Target, a DUF3805 domain-containing protein from Flavobacterium: MNKFNTEMKYTILLMSFLFMSCNSQPKNNIFTSEFGYSIILPEKWAEYEDEENLNAFFDTENWTGNLRITVIELDRNIDDNYIEKEYIRLTNAEKIITQNGYTGFKYLEKSQDGLMYYWQLFHKNKMFVCSFVLNLENNTKLKEAEIEKVEKIINSIKAFNKTKP

Starting design, an 86-residue minibinder: DDEEFLKKAEEAIEEAKEFYKEFREELTEVEIVLIEFFLKKMEELLEEVNERGDQVALAKLGGPYYDLKFLVDRAKKKIEREREEE

Folding the sequences together gives this model.
């Protein structure tokens, strides 16, 4: 079974509900997660809360996949020593640092289902696990532009302490 | 095919559990937290599908499924690399 078909069906269902109720989104939006972070979403991207600690985002105009961001709080802070030790042990990882100084790793894997991008970022005791699967059937220039949007979203992650309800 | 995907999801959970049981002592604290987190997510969604026929939960399995498989594969590759250096 093609994994993309399942995610596509769910995303299409959500888009149908969104179109019925919302058609005038601002150009770029700050999305603030109840899980203690914010991001800057491009115009026409929407969010749905998938599960606890996880938000998913997608391009409502041209679905290319879902960007998933999972936030996990660890029992201790992760420092640069952990990042360097882990980097030496990993294969196919790229070390990254975001505009807000969060450090971690990026992975790109090609599979039969498409290009799979993963990011793992650390800031103090918070860990962000992000994934995006890009459908390879699209035009190459459109693929590059979409990934640039996703990387800007990842780069915009800003952690904060959760606000009490 | 939803039935085929459910089988793949169950297989991914079982593979992750077997890997975890065998290699837990070689995993880092971060790897343990991540694998346990996504295993729990997969099991919770699968229970929703099996008990209530929840089609939304079935569609939601797709994200954690890939995340779990990626995390397990990465940990296996690290362990294999470390054993080759011995």

The site combines the target's strand residues, including T70, Y107, Y118, M127 and V129, with flanking helices and loops, among them an acidic stretch from E49 to E52. The binder meets it mainly through helices 2 and 3. All structures and binding outcomes here are computed, and none has been tested experimentally.

## Design 1

Q: How do the binder mutations K60Y, F70M and K78R compare with the start?

A: The design is predicted to bind more weakly. Y60 rests against target Y48 and D50 but loses lysine's salt bridge to E51, while R78 loses the bridge to target E86. M70 keeps phenylalanine's partners. The lost charge pairs may explain the decline, and the start remains the incumbent.

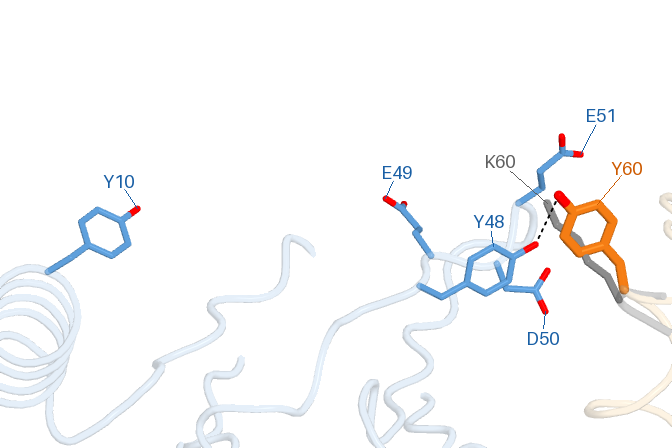
K60Y near target Y48, D50 and E51, with the old side chain gray, the new one orange and target residues blue. Each close-up shows one of several predicted models, with close polar atoms joined by dashes; the text goes by what most predictions agree on, which may be fewer bonds.

## Design 2

Q: What do V30I and K78T do?

A: The pair outperforms the start in silico and becomes the incumbent. On helix 2, the larger I30 keeps valine's contacts with target Y82, F122 and M127, reaches L74 and adds a backbone hydrogen bond to Y82, plausibly filling this hydrophobic patch better. T78 gives up the bridge to target E86 but removes a positive charge beside R89. Binder T28 also gains a hydrogen bond to E86.

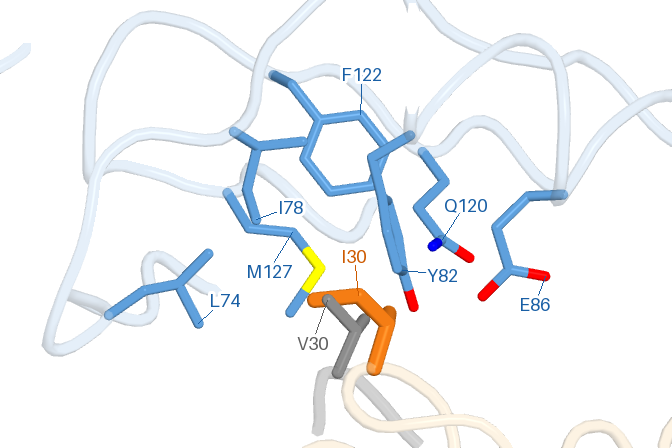
V30I among target L74, Y82, F122 and M127.

## Design 3

Q: How does the incumbent respond to I30Y, D67E and D73R?

A: Predicted binding is much weaker, so the mutations are dropped. Y30 leaves target L74 and hydrogen-bonds to Q120, which binder R74 stops doing; the bulky ring may be displacing a useful interaction. E67 keeps the bond to target S131. R73 removes a negative charge near target E109 but makes little contact.

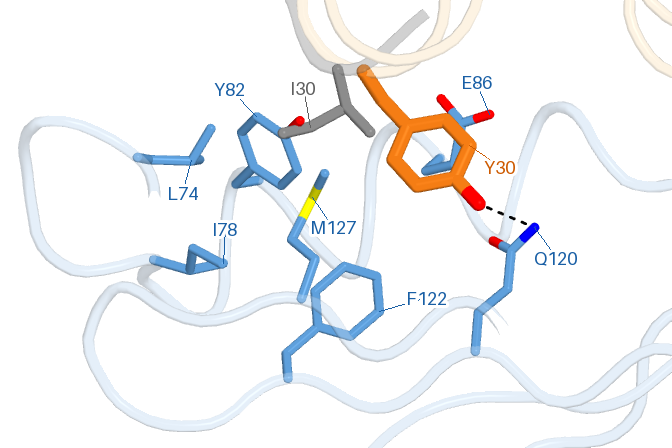
I30Y with target L74, Y82, E86 and Q120.

## Design 4

Q: What follows from L34H with D67V?

A: Predicted binding is essentially unchanged, and the incumbent stays. Where leucine touched target M127, H34 also reaches Q120 and V129 and hydrogen-bonds to Y118. V67 loses the bond to target S131, and binder T28 loses its contacts with E86 and R89. Gains and losses may cancel.

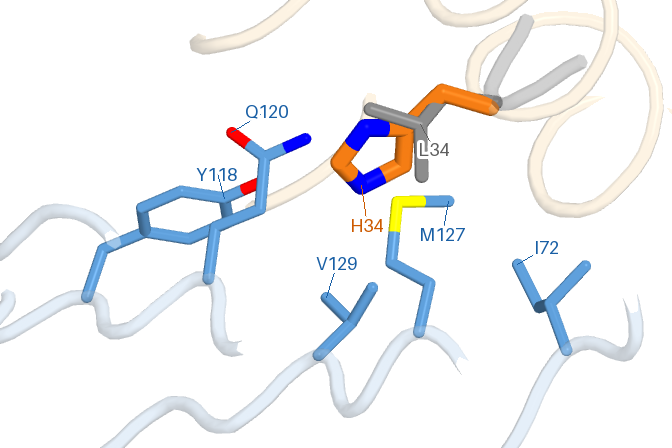
L34H beside target Y118, Q120, M127 and V129.

## Design 5

Q: How do V33I and F70A fare?

A: They are computed to be unfavorable and are discarded. I33 touches target L74 just as valine did. On helix 3, F70 lay across target Y107, E109, M116 and Y118, whereas alanine reaches only M116. Removing the ring from this partly aromatic surface is the likelier cost.

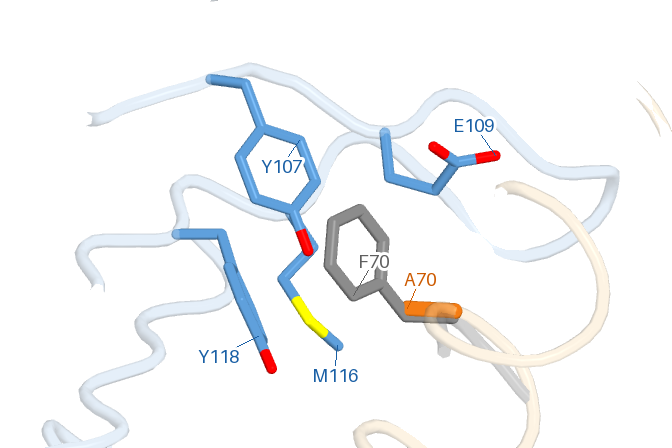
F70A facing target Y107, E109, M116 and Y118.

## Design 6

Q: What is the effect of T28S, E48R and D67V?

A: This design is predicted to bind far more tightly and becomes the incumbent. In the loop before helix 2, S28 keeps threonine's hydrogen bond to target E86 with less packing. R48 bridges to target E51, where glutamate had no stable contact. V67 trades the bond to target S131 for light contact with a largely hydrophobic patch. Binder K8 also gains a bridge to target D113. No single mutation can be credited.

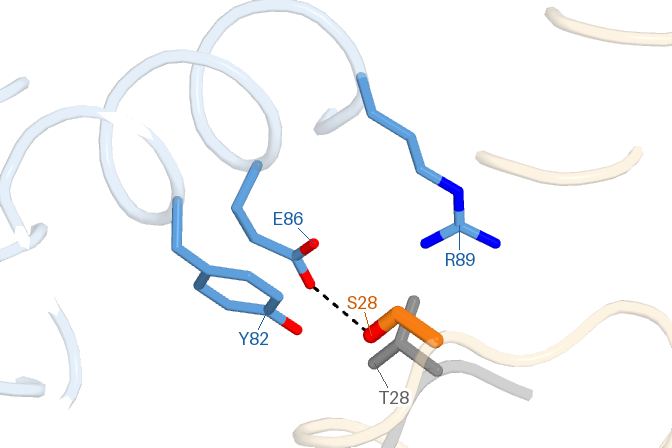
T28S near target Y82, E86 and R89.

## Design 7

Q: Where do K60H and V67H leave the design?

A: It underperforms in silico, so neither is kept. H60 packs against target L14, Y48, D50 and L54 but loses the E51 salt bridge, and binder K41 and L45 also slip off E51. H67 restores a hydrogen bond to target S131. The new contacts apparently fail to offset the losses.

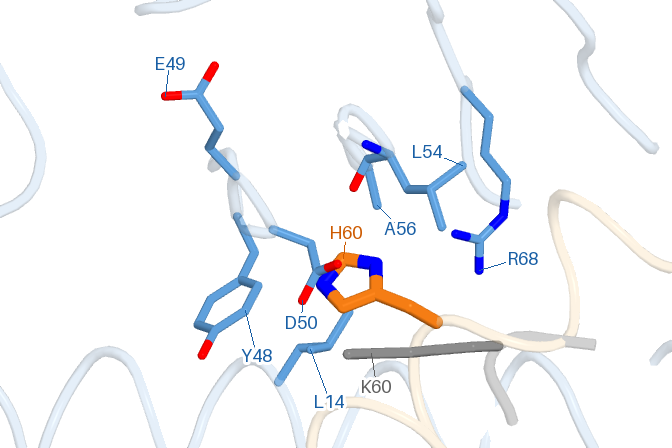
K60H with target L14, Y48, D50 and L54.

## Design 8

Q: What happens with K60R and R74I?

A: The pair is predicted to bind more weakly and is set aside. R60 keeps the bridge to target E51 and adds one to D50. I74 still touches target Y107 but loses L90 and arginine's hydrogen bonds to Y107 and Q120. Isoleucine cannot donate those bonds, making it the stronger suspect.

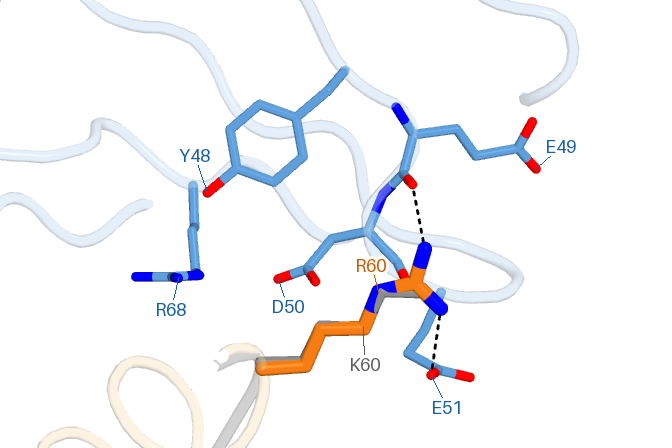
K60R beside target E49, D50 and E51.

## Design 9

Q: How does the combination of L27F, F37I and G62K perform?

A: It underperforms severely in silico, with no reliable binding arrangement, and the incumbent stands. F37 had packed against target N53, T70 and I72, while L27 and G62 only grazed the target. Losing the ring or crowding glycine's space could matter, but there are no new contacts to judge by.

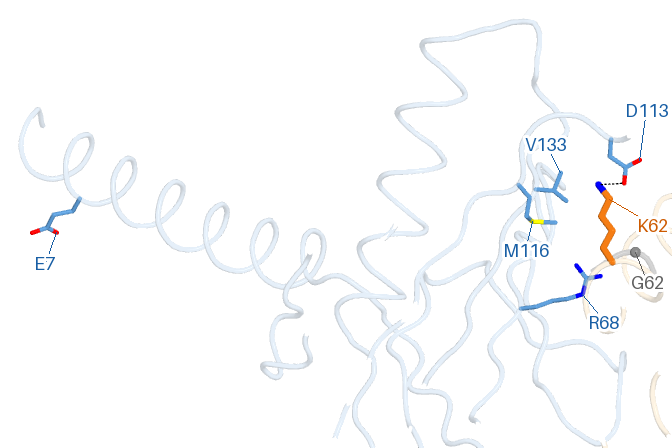
G62K near target E7, R68 and D113.

## Design 10

Q: What comes of F38L, R48P and A59R?

A: The set is computed to be unfavorable and is dropped. L38 loses phenylalanine's packing on target T70 and V129. P48 loses the bridge to target E51 and may distort helix 2. R59 bridges to target E49 but abandons alanine's fit against T6, E7 and Y10. The binder also shifts on the target.

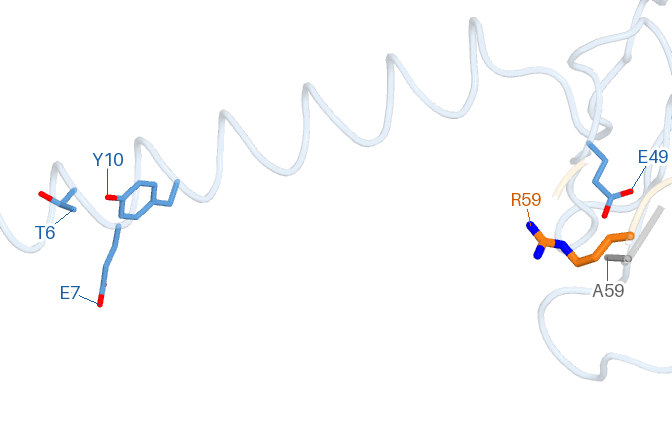
A59R with target T6, E7, Y10 and E49.

## Design 11

Q: How do F70R and R81N affect binding?

A: Predicted binding weakens sharply, so the incumbent holds. R70 bridges to target E109 but gives up the ring's packing, and binder R74 loses its bond to target Q120. Position 81 makes little contact either way. One charge pair seems a poor substitute for broad nonpolar contact.

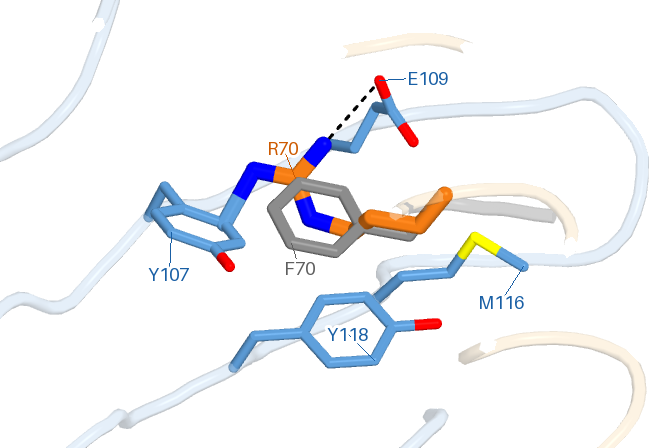
F70R opposite target Y107, E109, M116 and Y118.

## Design 12

Q: What results from V33E and R48E?

A: The design performs about equally in silico and is not adopted. E33 still packs against target L74. Reverting to E48 replaces the bridge to target E51 with neighboring like charges. Unless E33 compensates, that bridge probably does not account for design 6's large gain.

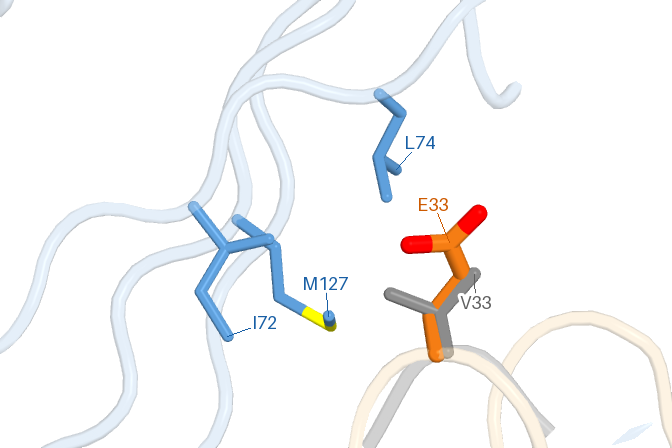
V33E beside target I72, L74 and M127.

## Design 13

Q: How does the binder take P64W and F70Y?

A: It is predicted to bind more weakly, and both are discarded. Proline only brushed the target; W64 packs on target E51 and L54, while binder K41 loses its hold on E51 and E52, possibly through crowding. Y70 keeps phenylalanine's contacts except the one with target E109.

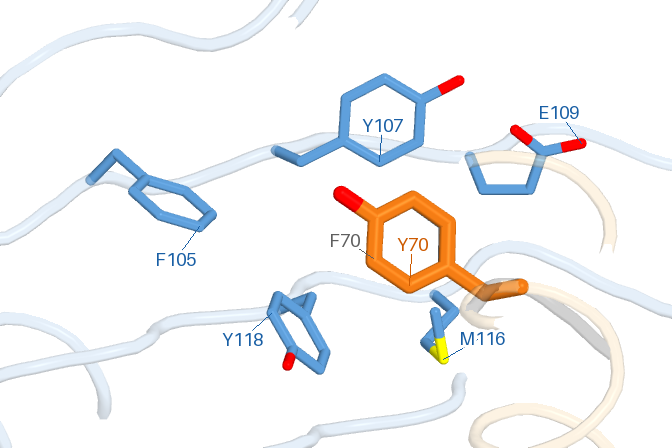
F70Y among target Y107, E109, M116 and Y118.

## Design 14

Q: What do E29Q, K41R and L58F bring?

A: The computed effect is neutral, leaving the incumbent in place. Q29 loses both a bridge to target R76 and a like-charge encounter with D75, which may balance. R41 reproduces lysine's contacts with target E51 and E52. F58 stays on target T6 and adds a backbone hydrogen bond to K3.

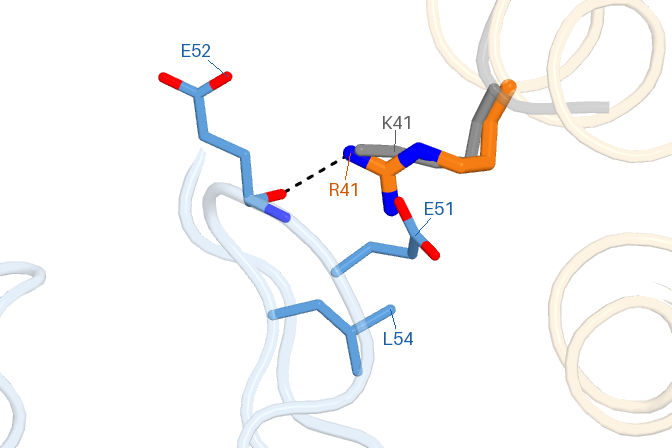
K41R near target E51, E52 and L54.

## Design 15

Q: What is the outcome of F38A with K77G?

A: They are computed to be strongly unfavorable and are not kept. Like leucine earlier, A38 loses contact with target T70 and V129, suggesting that the ring's reach matters. K77 only grazed target T91, but glycine may destabilize helix 3.

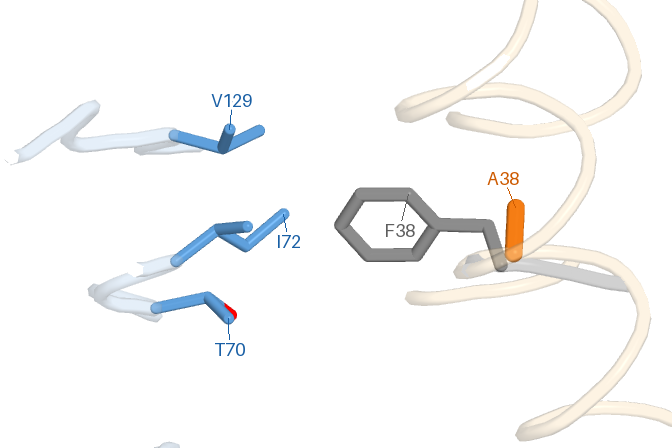
F38A facing target T70, I72 and V129.

## Design 16

Q: How do L27Y and S28G compare with the incumbent?

A: They underperform heavily in silico, giving no dependable placement, and are dropped. L27 lightly touched target R89, and S28 hydrogen-bonded to E86. Glycine cannot make that side-chain bond and may loosen the loop, though the cause remains uncertain.

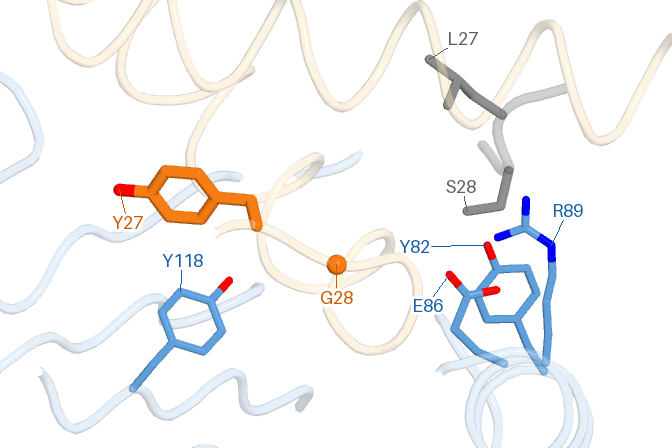
S28G and L27Y, overlaid on the earlier design's pose, near target Y82, E86 and R89.

## The resulting binder

Design 6 is the best overall, carrying T28S, V30I, E48R, D67V and K78T. Its modelled interface is confident, and it is predicted to bind far more tightly than the start.

Final sequence: DDEEFLKKAEEAIEEAKEFYKEFREELSEIEIVLIEFFLKKMEELLERVNERGDQVALAKLGGPYYVLKFLVDRAKKTIEREREEE

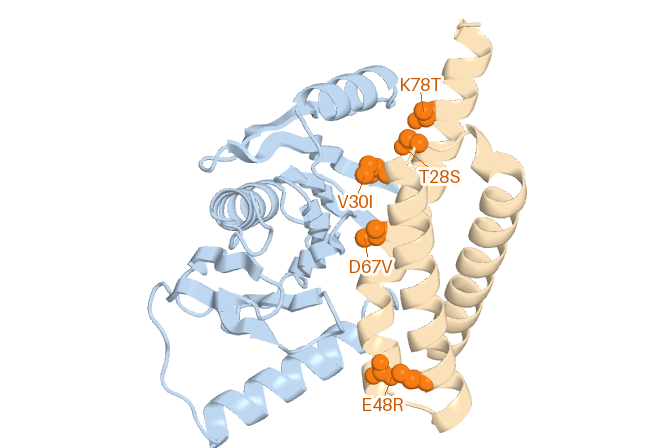
The final complex, with the target pale blue, the binder pale orange and side chains that differ from the start as orange spheres.

## What this target wants

Because mutations came in groups, these preferences are inferences. The predictions favor a hydrophobic center: binder I30 against target L74, Y82, F122 and M127, F37 and F38 around target T70, and F70 across target Y107, M116 and Y118. Around it, they favor a small hydroxyl side chain at 28 for target E86, K60 beside target D50 and E51, and R74 bonding to target Y107 and Q120. Small residues at 59 and 78 fit the best design, while 33, 41 and 48 appear more tolerant.

The predictions argue against shrinking F38, replacing F70 or introducing tyrosine at 30. Both designs with an aromatic residue at 27 lose a reliable placement, and those adding proline or glycine within a helix also underperform. New salt bridges do not appear to repay lost packing.